Sequence changes in a nanobody designed against lactoylglutathione lyase

An arginine at the end of a helix, followed by a loop that begins with glycine, marked the site studied on lactoylglutathione lyase from Actinomycetes. The binder was a nanobody (VHH). Structures came from a prediction model and the effect of each change was inferred from the computed interface, so neither was measured.

Target sequence: MRTLHVGLRVSEPERSLAFYTAVGYRLVGTVEGTAHGSLTMLQLPGDDFVTIELVHDPARGAAGPGDGLNHLVIQVESVAETHADLAARGIEPGPIERPGGPAGPQTCWISDPDGYRIELVQWPDGHPDGLTRADFR

Starting nanobody: EVQLVESGGGVVQPGGSLRLSCAASGSTSGIAAMYWYRQAAGIERELIATIFSDGSTIYVDSVKGRFTISRDNSENTMYLQMNSLRAEDTGLYYCAALLNRGGDYPFYWGQGTLVTVSS

Here is the predicted structure of the unmutated complex.
């Protein structure tokens, strides 16, 4: 079995589509009239599958992360370049950080229009594009 | 507040050209991106073109090479140059804008302008 995508409730799907397009996502397709409302399917150019599903239920109020969802993570080749690209596109990225010190990853944070926090991570040279068991030994 | 007013819609023959304008007014500082959407009768609105504050652009495949999004020197007016128009381009064309207000992203719509490509 394989993890595919995360579903995010959004207050206004066109607004969220605009934000995720600025981040670099592409619209894959939409589904209307589901039991959960309308669906907007997104992926990054490097993704093999849809990775974000935006869910808009007009019967519900404003969306938000609630108590449970802390953040999402996106791997980037360069945090410095991505930070500059996002700023040039009018997105406000947070400061670049090195949470594990000089040998650790570089990170910065963005928030989407509904308050979902996203961590952008550049792993050190030679590291896989994400955490593996090797990082915990 | 931001107000967006589209203009330049009308009736045109297949293969013809049309230029749409979107004038932004009000508190226009912090526009991160501007967009053109279109809506054919009985279909959901479709994002077709994007221009970011750095001038970079994105198009959907169905309009790439035929449509050009641009901004004027004041950055208060966005344009959509539509060339080689087809019957399937008929619909309401909406301007939209995403703002960045200190990490808050208000989103505004225009009223729409009708484009009819008559056979």
């Amino acid at each position: 079995m394989r993890t595919l995508h995360v579903g995010l409730r959004v207050s206004e799907p066109e607004r969220s589509l605009a934000f995720y397009t600025a981040v670099g996502y592409r619209l894959v397709g939409t589904v209307e009239g589901t039991a959960h409302g309308s669906l907007t399917m997104l992926q990054l150019p490097g993704d093999d599958f849809v990775t974000i599903e935006l869910v808009h239920d007009p019967a519900r109020g404003a969306a938000g992360p609630g108590d449970g969802l802390n953040h999402l993570v996106i791997q980037v080749e360069s945090v410095a370049e991505t930070h500059a690209d996002l700023a040039a596109r009018g997105i406000e990225p947070g400061p670049i950080e090195r949470p594990g010190g000089p040998a650790g990853p570089q990170t910065c944070w963005i928030s989407d229009p509904d308050g979902y926090r996203i961590e952008l991570v550049q792993w050190p040279d030679g590291h896989p594009d994400g955490l593996t068991r090797a990082d915990f030994r | 507040e931001v107000q967006l007013v589209e203009s330049g819609g009308g009736v045109v023959q297949p293969g013809g050209s049309l230029r749409l304008s979107c004038a932004a007014s009000g508190s226009t500082s912090g526009i991160a991106a501007m967009y053109w959407y279109r809506q054919a009768a009985g279909i959901e609105r479709e994002l077709i073109a994007t221009i970011f504050s750095d001038g970079s652009t994105i198009y959907v495949d169905s309009v790439k090479g035929r449509f050009t999004i641009s901004r004027d020197n004041s950055e208060n007016t966005m344009y959509l140059q539509m060339n080689s128009l087809r019957a399937e381009d008929t619909g309401l064309y909406y301007c939209a804008a995403l703002l960045n207000r200190g990490g808050d992203y208000p989103f505004y719509w225009g009223q729409g302008t009708l484009v009819t490509v008559s056979s």

Numbering is sequential along each chain and follows no antibody scheme. The target's arginine, Arg89, lay between Ala88 and the loop from Gly90 to Glu92, while a second helix presented residues from Glu14 to Ala22. In the starting model, the nanobody's CDR2 met the region around Arg89, its CDR1 and CDR3 reached both the loop and the second helix, and its framework also leaned on that helix. All changes were made in the nanobody.

The first mutant, A32D/F107Y, altered CDR1 Ala32, which touched target Gly90, and CDR3 Phe107, which lay against target Glu14 and Arg15. Predicted affinity was about the same as at the start, and neither change was kept. The nanobody adopted a different pose, with Asp32 lacking a steady partner and Tyr107 against target Pro95, so the result said little about either change in the original arrangement.

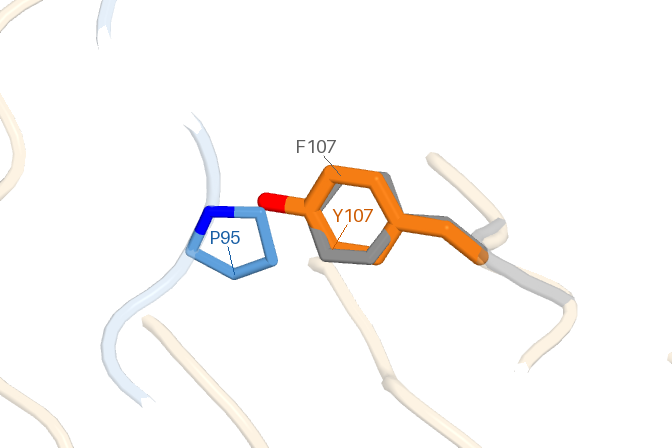
F107Y near target Pro95, with the old binder laid onto the new pose, the old side chain gray, the new one orange and target residues blue. In every panel, a dashed line is a polar contact in that particular model; the discussion ignores those that don't recur across predictions.

D54S/P106L replaced CDR2 Asp54, which touched target Ala88 and shared a backbone hydrogen bond with it, and CDR3 Pro106, which had no steady contact. The pair was predicted to improve binding and was carried forward. Ser54 kept the Ala88 contacts, and Leu106 grazed target Arg15. Binder Tyr105 gained a backbone hydrogen bond to Arg15 and contact with target Asp112 but lost its bond to target Glu92. Binder Leu47 and Ser53 also lost contacts. Removing proline may have let CDR3 settle differently, although this mutant alone could not separate the changes.

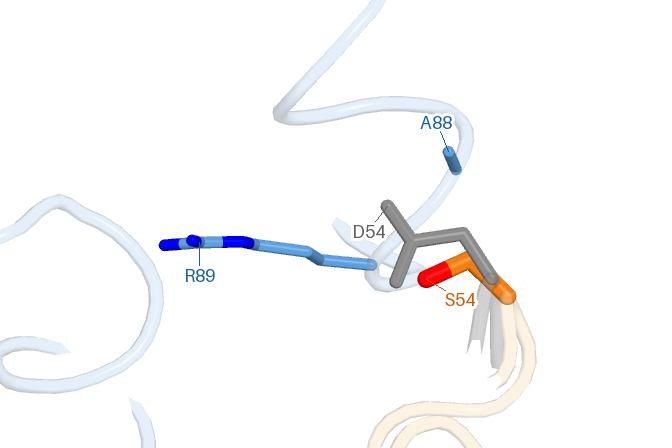
D54S beside target Ala88 and Arg89.

D104N changed a CDR3 aspartate that made no consistent contact with the target. Predicted affinity was higher, and the mutant became the best design so far. Asn104 had no steady partner either, so the contacts did not explain the gain.

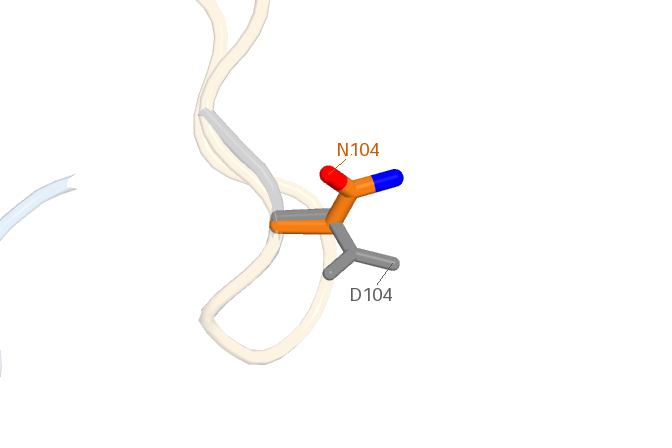
D104N, with no target residue close enough to be drawn.

A32W/N100K changed Ala32, resting on target Gly90, and CDR3 Asn100, which hydrogen-bonded to the Gly90 backbone and touched target Glu92. The mutant was expected to be a far weaker binder and was dropped. It could not be placed reliably on the target. Both new side chains were longer and may have crowded the target loop.

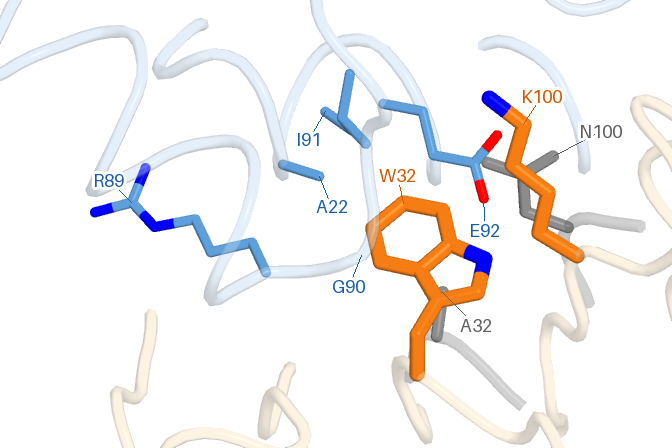
A32W/N100K near target Ala22 and Arg89 to Glu92.

L106P restored proline where leucine had lightly touched target Arg15. This was predicted to impair binding severely, so leucine stayed. Pro106 made no steady contact, binder Tyr105 lost its hydrogen bond and packing with Arg15, and binder Asn100 lost contact with target Glu92. Proline restricts the backbone and lacks an amide hydrogen, so this position probably mattered through the shape of CDR3.

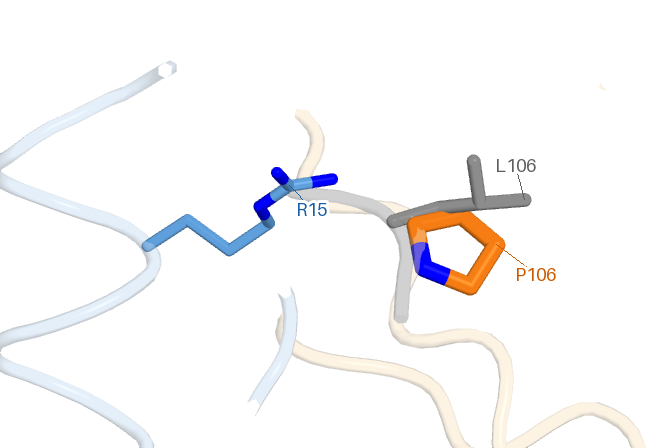
L106P beside target Arg15.

In G103H, histidine replaced a CDR3 glycine whose backbone hydrogen-bonded to target Glu92. Predicted affinity was much lower, and glycine was retained. His103 had no lasting contact, and binder Tyr105 no longer lay against target Arg15. Glycine can adopt backbone angles that are difficult for other residues, and the loop may have needed that freedom.

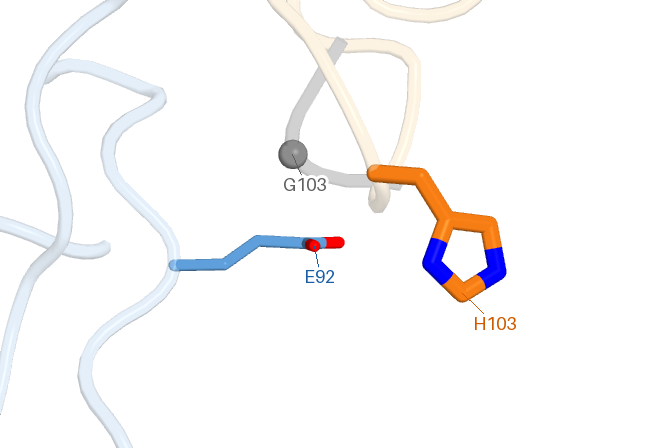
G103H beside target Glu92.

A32Y altered only the alanine lying against target Gly90. It was predicted to diminish binding greatly and was not kept. No dependable binding arrangement emerged, suggesting that an aromatic ring did not fit where a methyl group had met the target backbone.

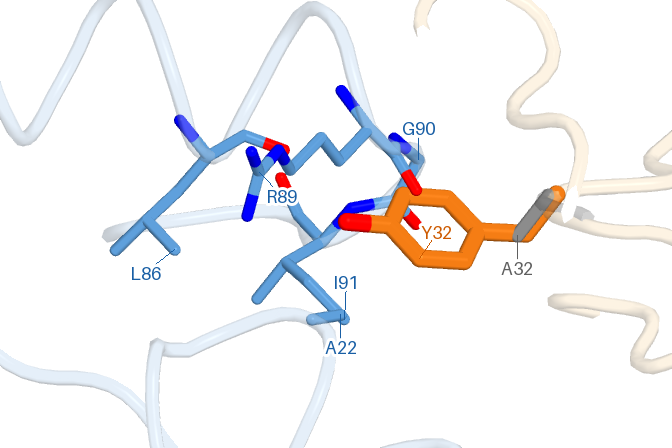
A32Y laid onto the earlier design's pose, near target Ala22, Leu86 and Arg89 to Ile91.

F52W/Y105E changed two aromatic residues. CDR2 Phe52 had touched target Ala22 and Arg89, while Tyr105 had lain among target Arg15, Phe19, Ile91, Asp112 and Pro113, its backbone bonded to Arg15. The mutant was expected to be a much weaker binder and was discarded. Its placement was uncertain. Glutamate would put a charge in a partly hydrophobic site beside an aspartate, but the larger tryptophan could also have contributed.

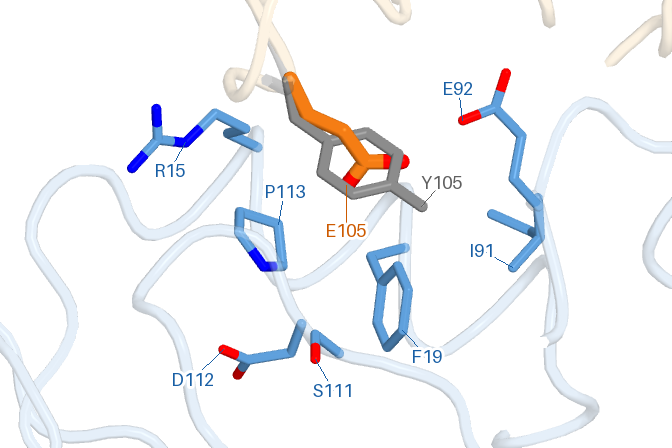
Y105E laid onto the earlier design's pose, among target residues including Arg15, Phe19, Ile91, Asp112 and Pro113.

F52W/N100H again replaced the phenylalanine on target Ala22 and Arg89, now along with the asparagine that engaged target Gly90 and Glu92. Predicted affinity was far lower than for the best design so far, which was retained. The model found no convincing placement. Tryptophan was common to this mutant and the previous one but was never tested alone, so its share remained unknown.

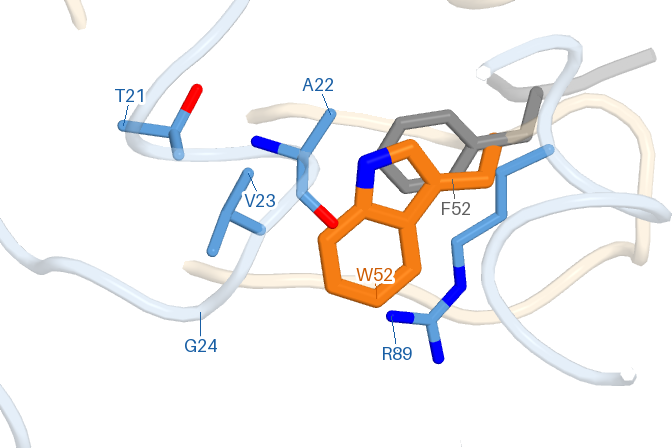
F52W near target Thr21 to Gly24 and Arg89.

I58L exchanged a CDR2 isoleucine without a steady target contact for its isomer. Predicted binding was essentially unchanged, and isoleucine stayed. Leu58 only brushed target Thr21, consistent with a peripheral position that accepted either shape.

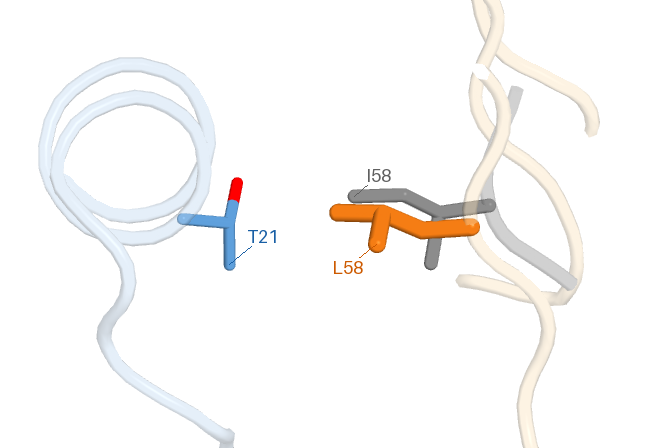
I58L beside target Thr21.

A32H/N100Y replaced the alanine on target Gly90 and the asparagine bonded to that glycine's backbone. The changes were predicted to impair binding sharply and were set aside. The complex could not be modelled with confidence. Two rings may have been too bulky beside the target loop, though their effects could not be separated.

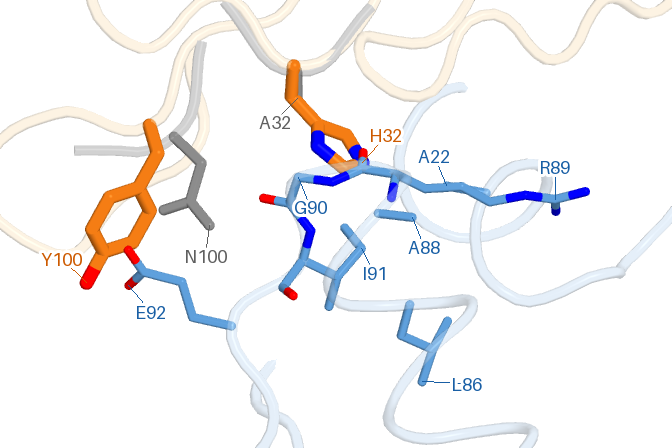
A32H/N100Y laid onto the earlier design's pose, near target Ala22, Leu86 and Ala88 to Glu92.

A32Q put a flexible, polar side chain in place of the methyl group touching target Gly90. Predicted affinity was much lower, so alanine remained. Gln32 still touched Gly90 and binder Leu47 regained target Leu17, but binder Ser54 lost its hydrogen bond to target Ala88, and binder Tyr105 lost contact with target Ile91. The extra length probably held neighbouring loops away from the target.

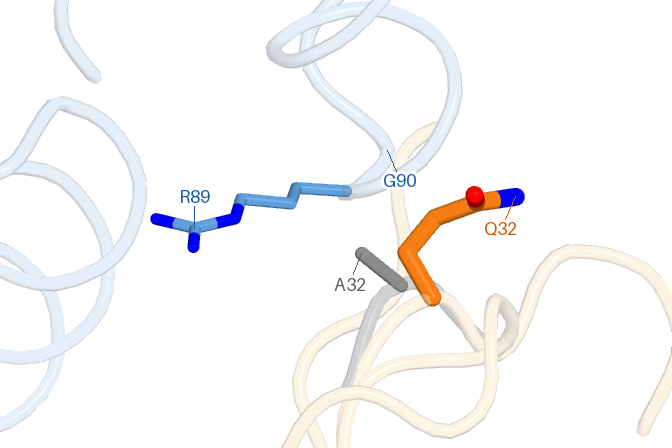
A32Q beside target Arg89 and Gly90.

Y35V shortened a CDR1 residue that had rested on target Ala18. The change was predicted to boost binding and was carried forward. Val35 made no steady contact, and binder Phe107 also lost touch with Ala18. However, binder Phe52 reached target Thr21, and binder Ser53 regained a hydrogen bond to the backbone of target Gly90. Removing the ring may have allowed CDR2 to sit closer.

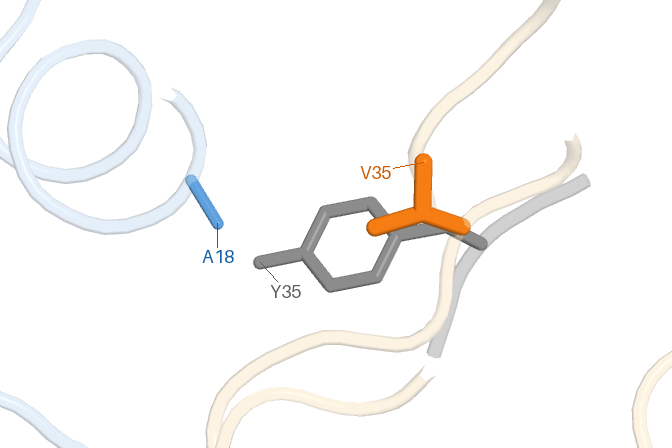
Y35V beside target Ala18.

S54D returned aspartate to the position where serine touched target Ala88 and bonded to it backbone to backbone. Expected to be a stronger binder, this mutant became the best design so far. Asp54 lay against target Ala88 and Arg89 and formed a salt bridge with the arginine, while binder Ser53 gained a hydrogen bond to the Arg89 backbone. Charge pairing probably explained the gain. The starting aspartate had lacked this bridge, suggesting that the intervening changes made it possible.

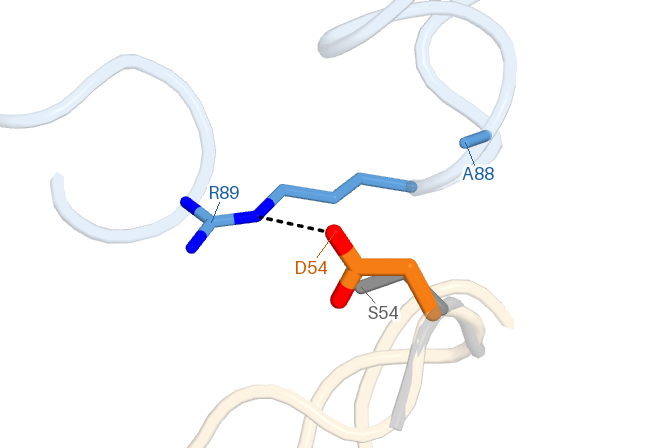
S54D beside target Ala88 and Arg89.

F107D replaced the ring lying against target Glu14 and Arg15 with a short acidic side chain. It was predicted to diminish binding markedly and was rejected. No reliable pose remained. Aspartate probably gave up the ring's packing surface while bringing negative charge near Glu14.

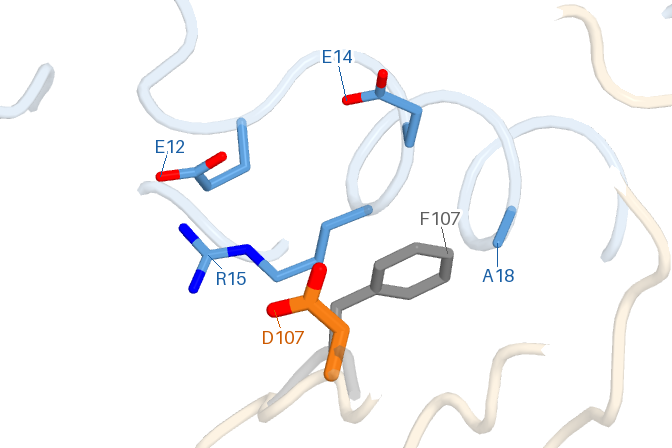
F107D near target Glu12, Glu14, Arg15 and Ala18.

L106E introduced an acid where leucine made glancing contact with target Arg15. Predicted affinity was similar, and leucine was kept. Glu106 likewise only skimmed the arginine, with no salt bridge. That such different side chains served equally supported the idea that avoiding proline was what mattered here.

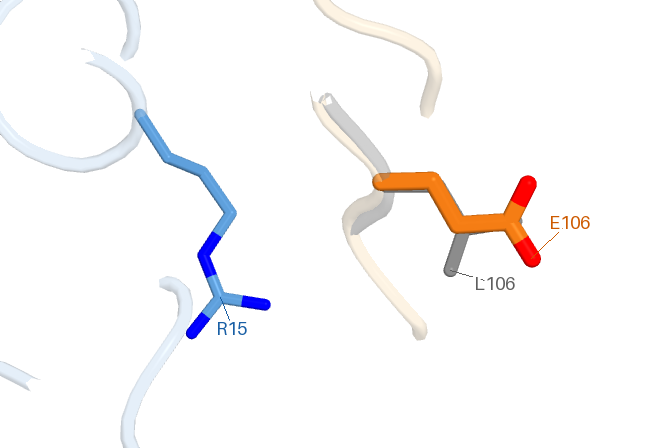
L106E beside target Arg15.

D54G removed the side chain that touched target Ala88 and paired with target Arg89. The mutant was expected to be a weaker binder, and aspartate stayed. Gly54 recovered the backbone hydrogen bond with Ala88, but the salt bridge disappeared, as did the bonds from binder Ser53 and Ser56 to Arg89. Aspartate thus appeared to organize CDR2 around the arginine better than glycine or serine did.

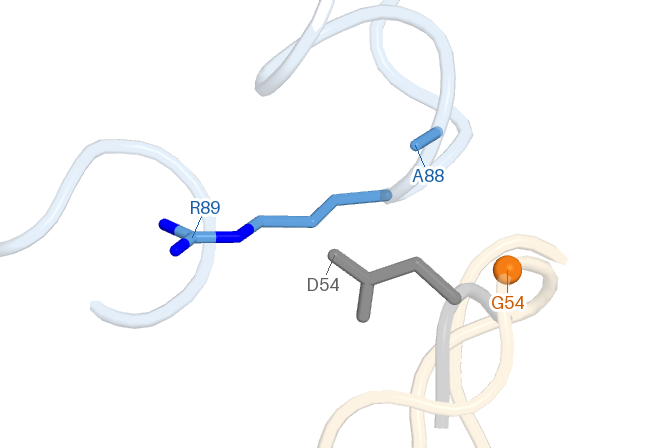
D54G beside target Ala88 and Arg89.

The best design overall carried Y35V/D104N/P106L, with position 54 back at its original aspartate. Its predicted affinity was far higher than that of the starting nanobody, and its interface was modelled with confidence.

Final nanobody: EVQLVESGGGVVQPGGSLRLSCAASGSTSGIAAMVWYRQAAGIERELIATIFSDGSTIYVDSVKGRFTISRDNSENTMYLQMNSLRAEDTGLYYCAALLNRGGNYLFYWGQGTLVTVSS

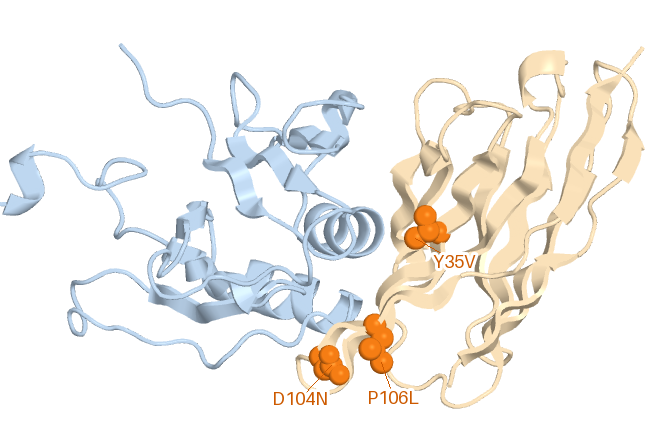
The final complex, with the target pale blue, the binder pale orange and side chains that differ from the start shown as orange spheres.

The predictions favored a binder that engaged both target helices and the loop after Arg89. In CDR2, they favored an acid at position 54 paired with that arginine, supported by hydrogen bonds from Ser53 and Ser56 and packing from Phe52. In CDR3, they favored Phe107 against target Glu14 and Arg15, aromatic Tyr105 among target Phe19, Ile91 and Pro113, and a compact, polar Asn100 bonded to the backbone of target Gly90 and Ile91. Binder positions 52, 100 and 105 were changed only in pairs, so their individual needs were less certain.

Around these contacts, the predictions favored a small alanine at binder position 32, valine over tyrosine at 35, glycine at 103 and asparagine over aspartate at 104. They disfavored bulk at 32, proline at 106 and aspartate at 107. None of the three retained changes made a substantial target contact, suggesting that the predicted gains came largely from better seating of residues already present.